User: The target is an HPr-rel-A system PqqD family peptide chaperone from a Chloroflexota bacterium.

Target sequence: MDVARDRPKGREDISEELIDQDLFLYDEGTGAVHQLNSGAAMVWLLCDGAKDVAAIVEEILQSSTAEPEQVLTDVQNALQMFDELGLLANE

Starting antibody Fv, numbered sequentially along each chain: VH: QVQLVQSGAEVKKPGASVKVSCKASGYSFTSSQINWVRQATGQGLEWMGGMIIFLSFPGYAQKFQGRVTMTTNTAISTAYMELSSLRSEDTAVYYCVRQPLALRNRRKRNREEPWGQGTLVTVSS VL: QSVLTQPPSASGTPGQRVTISCSGSSSNIGAYAVSWYQQLPGTAPKLLIYSNNKRPSGVPDRFSGSKSGTSASLAIGGLQSEDEADYYCAAKDRSLAVYNVFGGGTRLTVL

Model: All structures and binding effects here are computed predictions, not measurements.

User: The first round is light A97D, in CDR-L3, where the alanine grazes target E59 and Q62. Is predicted binding up, down or flat?

Model: Down, so the starting design remains the reference. No reliable pose emerges, but an aspartate beside target E59 would probably be repelled.

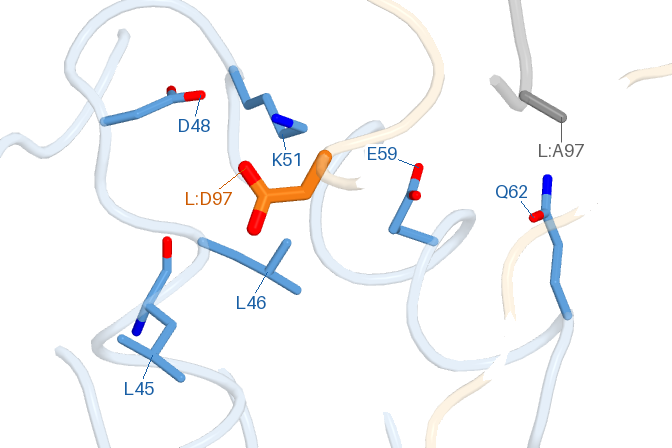
Light A97D laid onto the earlier pose near target E59 and Q62, with the old side chain gray, the new one orange and target residues blue. These views use one predicted model apiece and draw its polar contacts as dashes; the text counts only contacts that most of the models share.

User: Next come heavy S31F and R106D. S31, in CDR-H1, rests against target L18, while R106, in CDR-H3, brushes target E12 and D13. How does this variant stack up against the reference?

Model: Behind it in predicted binding, with an uncertain pose. The phenylalanine may be too bulky, or the aspartate unwelcome beside acidic residues; this round cannot separate them.

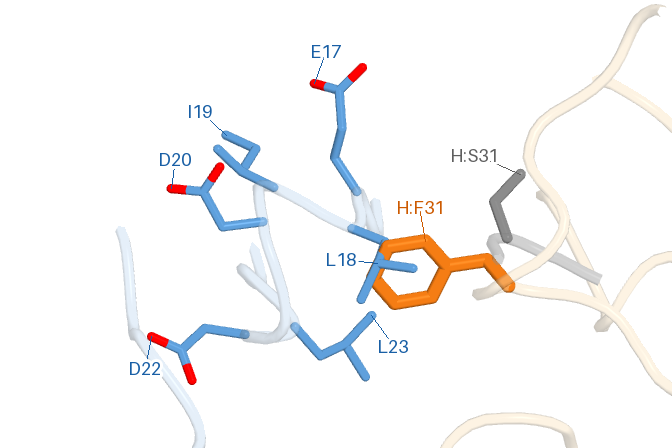
Heavy S31F laid onto the earlier pose near target L18, I19 and D20.

User: Heavy F54, in CDR-H2, lies against target L18, A41 and L45, and light R94 sits near the similarly charged target R7. Do heavy F54K and light R94S together reduce affinity?

Model: Yes, they are predicted to, and the binder's placement is unclear. Putting lysine on a hydrophobic patch plausibly costs more than relieving the charge repulsion gains.

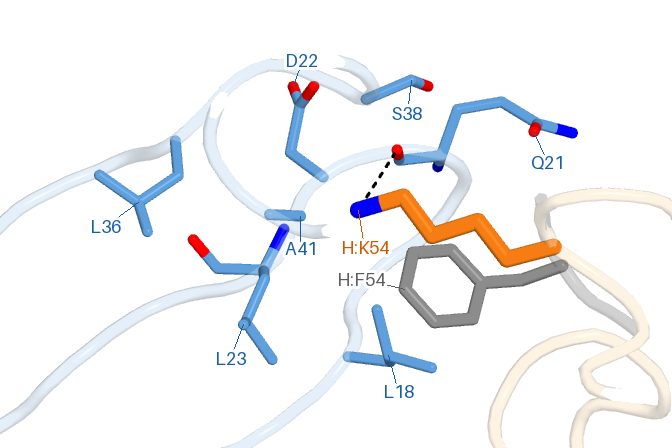
Heavy F54K with target L18, L23 and A41.

User: Take heavy F54H alone, at that same hydrophobic patch. Does binding rise, fall or hold?

Model: It falls in the prediction, again without a dependable pose. Histidine keeps a ring but is smaller and more polar, suggesting that the patch prefers a large nonpolar surface.

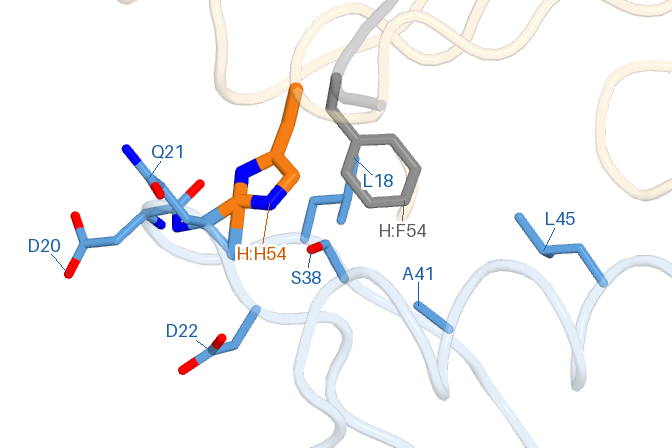
Heavy F54H with target L18, A41 and L45.

User: Now heavy P58Y with R106N. P58, in CDR-H2, hydrogen-bonds through its backbone to target S63, and R106 skims target E12 and D13. Where does this pair stand against the reference?

Model: Ahead in predicted binding, and it becomes the reference. Y58 keeps the backbone bond and adds packing against target S63, while N106 makes no lasting contact. The ring's extra surface may explain the gain, though neither mutation is tested alone.

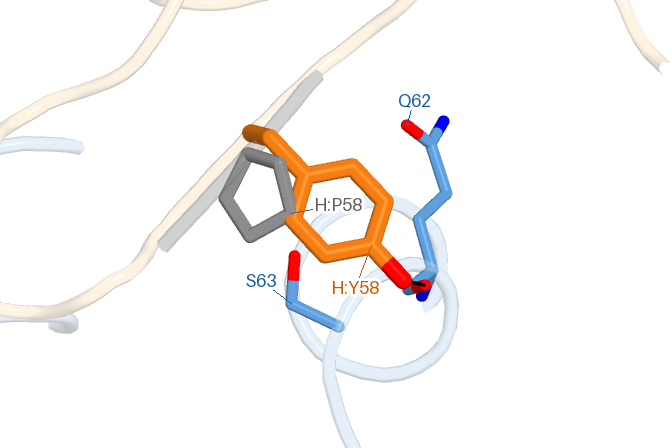
Heavy P58Y with target Q62 and S63.

User: Heavy I52, in CDR-H2, now only grazes target L45. Does I52E lower affinity?

Model: Yes, the predicted drop is large, and no convincing pose remains. Even with so little direct contact, a charge probably fits poorly beside the target's leucine, or it may disturb the loop.

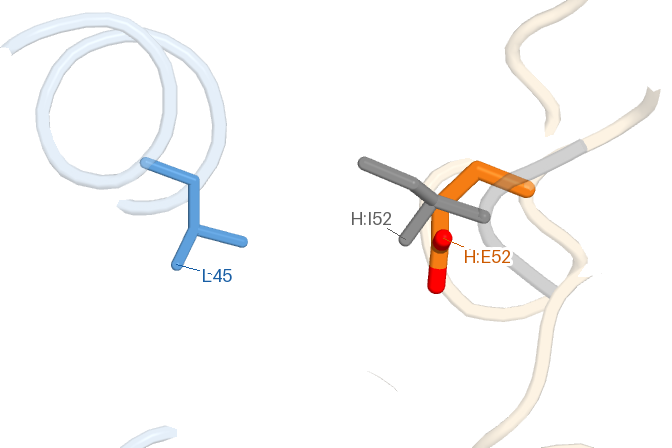
Heavy I52E with target L45.

User: In CDR-H3, heavy A102 lightly touches target L45, and heavy K108 has no stable partner. With A102P and K108G, is binding up, down or flat?

Model: Sharply up in the prediction, so both mutations join the reference. P102 still just brushes L45, and G108 has no partner either.

Elsewhere, heavy N105 trades its hydrogen bond to target S15 for one to the target E16 backbone, heavy R107 gains a salt bridge to target E12, and heavy L55 packs against target A41. Heavy R104 loses its bond to the target W44 backbone. Rigid proline and flexible glycine may together reshape the loop to suit these acidic residues.

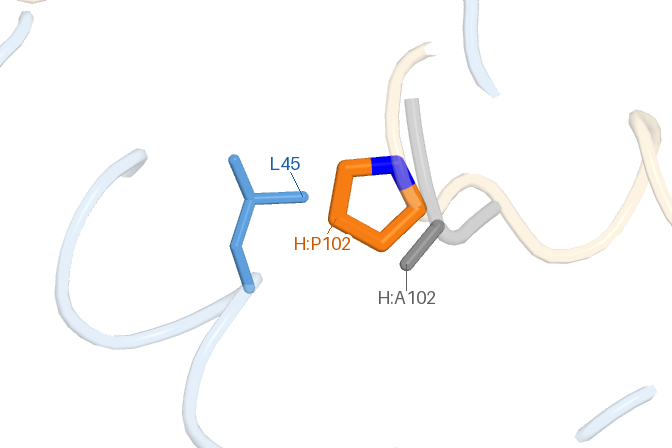
Heavy A102P with target L45.

User: Heavy F54 now contacts target L18, Q21 and L45. How does F54G compare with the reference?

Model: It trails in predicted binding. Glycine only skims target L18, D20 and Q21. Heavy L55 and L101 pick up contact with L18, but CDR-H3 loses contacts with target E16 and its salt bridge to target E12. As with lysine and histidine, the likely problem is losing a large hydrophobic anchor.

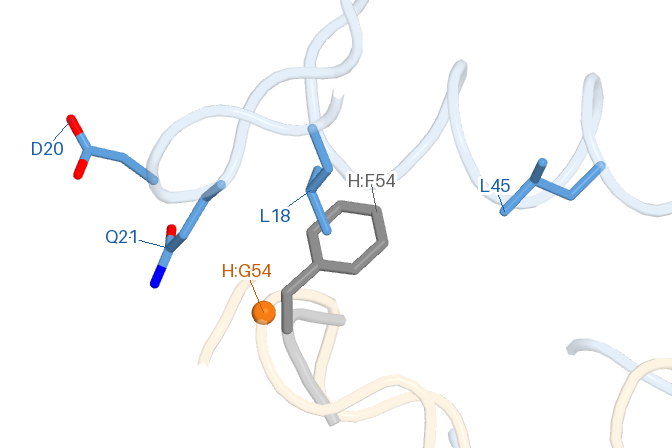
Heavy F54G with target L18, D20, Q21 and L45.

User: Heavy E112, late in CDR-H3, makes no consistent target contact. Does E112L weaken binding?

Model: No, it is predicted to strengthen it, and this is the new reference. L112 has no steady contact either. Heavy N105 adds a backbone hydrogen bond to target E16, while heavy F54, L55 and R104 lose packing against target L45, A41 and E12, respectively. The contacts don't explain the gain; shedding a negative charge may help against this acidic target.

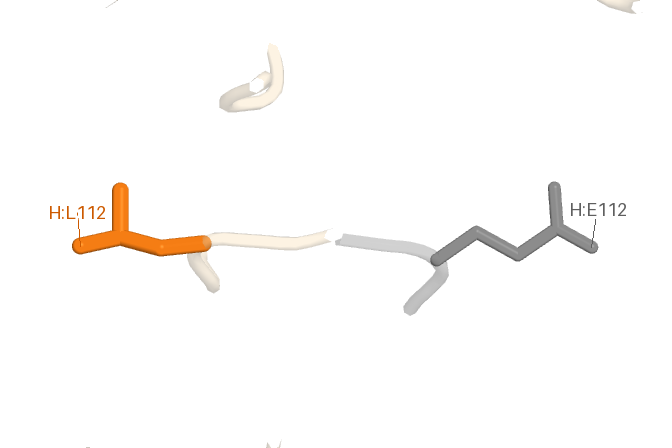
Heavy E112L, with the old binder laid onto the new pose and no target residue close enough to draw.

User: Heavy L101, in CDR-H3, sits against target L18. Which way does binding go with L101P?

Model: Down, by prediction. P101 loses that contact, heavy F57 leaves target L46, and heavy R104 loses its hydrogen bond to the target C47 backbone. Proline probably lacks leucine's reach and may also distort the loop.

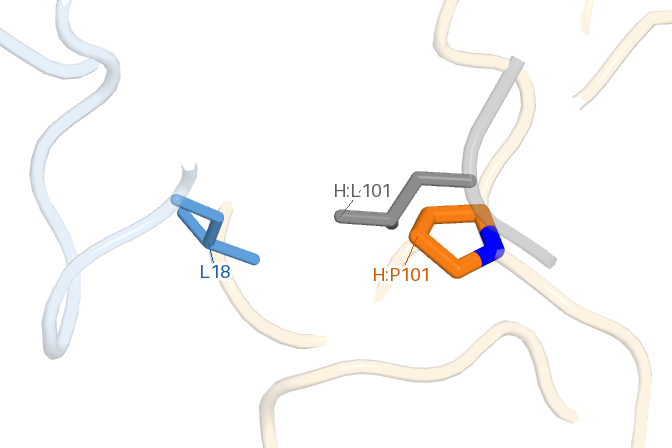
Heavy L101P with target L18.

User: Light R94, in CDR-L3, now rests on target A50 and hydrogen-bonds through its backbone to target K51. How does R94G stack up?

Model: Roughly level in predicted binding, so the reference stands. The A50 packing disappears but the backbone bond survives, suggesting that the side chain contributes little.

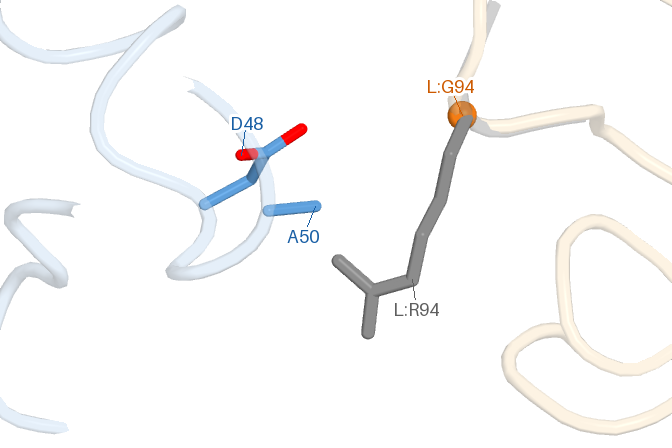
Light R94G with target D48 and A50.

User: Heavy R107 forms a salt bridge with target E12, and light L96 leans on target E59. Do heavy R107P and light L96Q cost affinity?

Model: No, predicted affinity stays about the same, and neither is kept. P107 has no stable contact, while Q96 hydrogen-bonds to target Q62. Either the old contacts matter little or the new bond offsets their loss.

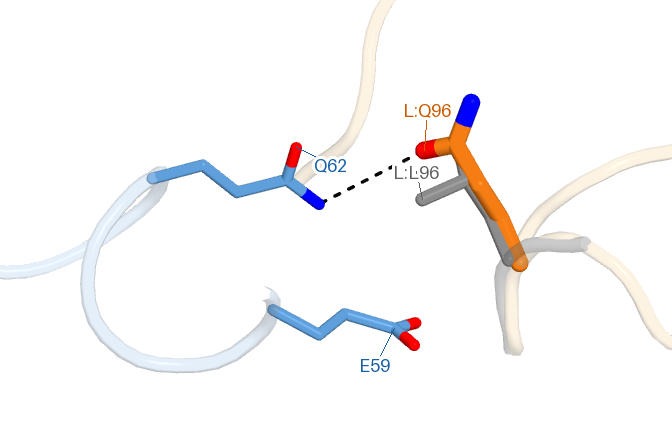
Light L96Q with target E59 and Q62.

User: Heavy S31 grazes target L18, and heavy P102 grazes target L45. After S31T and P102A, is binding up, down or flat?

Model: Far down in the prediction. T31 packs against L18, and A102 brushes target E16. Heavy I52, heavy F57 and light A97 all gain contact with L45, yet heavy N105 loses its backbone bond to E16.

Both large swings involving position 102 favor proline, which hints that loop shape outweighs added packing. Each includes another mutation, however, so T31 may share the blame.

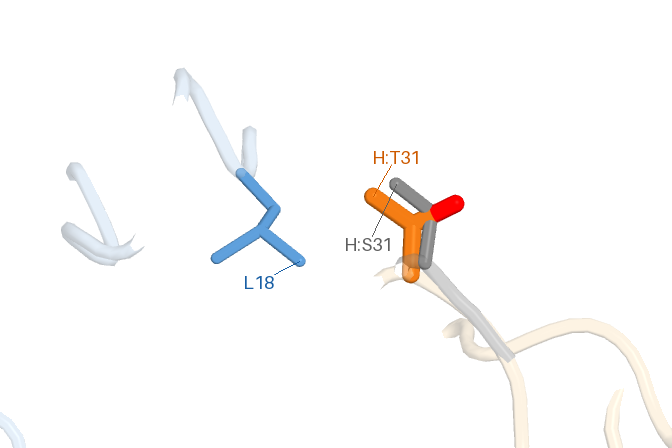
Heavy S31T with target L18.

User: Heavy Y58 packs against and hydrogen-bonds with target Q62 and S63, while light A97 makes a backbone hydrogen bond to target E59. How does heavy Y58T with light A97S compare?

Model: It falls behind the reference in predicted binding. T58 keeps only the backbone bond to S63, while S97 keeps its backbone bond and adds a side-chain bond to E59. Losing the ring may outweigh that addition, or a polar residue may suit position 97 poorly.

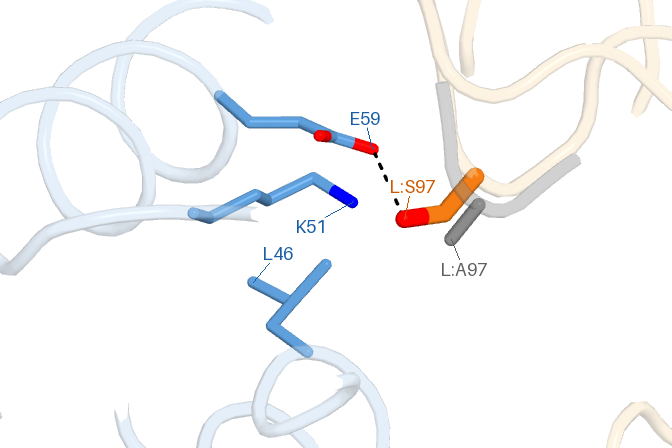
Light A97S with target L46, K51 and E59.

User: Consider light A97M, replacing the alanine whose backbone bonds to target E59. Does it reduce affinity?

Model: No, it raises predicted affinity and becomes the reference. M97 keeps the backbone bond and reaches target L45 and L46, although heavy F57 loses contact with L46. A long nonpolar side chain seems to suit these helix leucines, consistent with the poorer results for variants carrying aspartate or serine here.

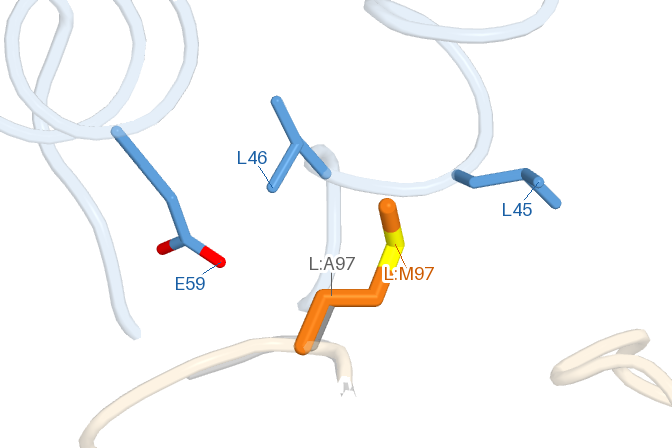
Light A97M with target L45, L46 and E59.

User: Which design is best overall?

Model: That one, with heavy P58Y, A102P, R106N, K108G and E112L plus light A97M. Its predicted binding is far better than the starting design's, and its modelled interface is confident.

Final sequence: VH: QVQLVQSGAEVKKPGASVKVSCKASGYSFTSSQINWVRQATGQGLEWMGGMIIFLSFYGYAQKFQGRVTMTTNTAISTAYMELSSLRSEDTAVYYCVRQPLPLRNNRGRNRLEPWGQGTLVTVSS VL: QSVLTQPPSASGTPGQRVTISCSGSSSNIGAYAVSWYQQLPGTAPKLLIYSNNKRPSGVPDRFSGSKSGTSASLAIGGLQSEDEADYYCAAKDRSLMVYNVFGGGTRLTVL

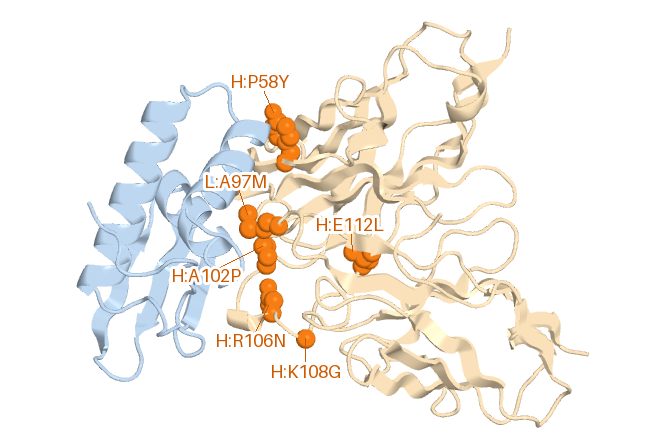
The whole final complex, with the target pale blue, the binder pale orange and side chains that differ from the start as orange spheres.

User: What does this target want from a binder?

Model: The predictions favor large nonpolar side chains on its hydrophobic face: heavy F54 on target L18 and A41, heavy L101 near L18, and light M97 on target L45 and L46. Heavy L55 and F57 cover target M42, though neither is varied. An aromatic residue at heavy 58 appears to suit target Q62 and S63.

They also favor a CDR-H3 carrying P102, G108 and L112, with R104 and N105 engaging target E16. Heavy R104 is never mutated, but its modelled salt bridge to E16 and packing against target W44 suggest keeping arginine there. Light R94 looks replaceable, as do heavy R107 and light L96 when changed together.

The predictions argue against acidic residues at heavy 52 or light 97, small or polar replacements for heavy F54, and proline at heavy 101.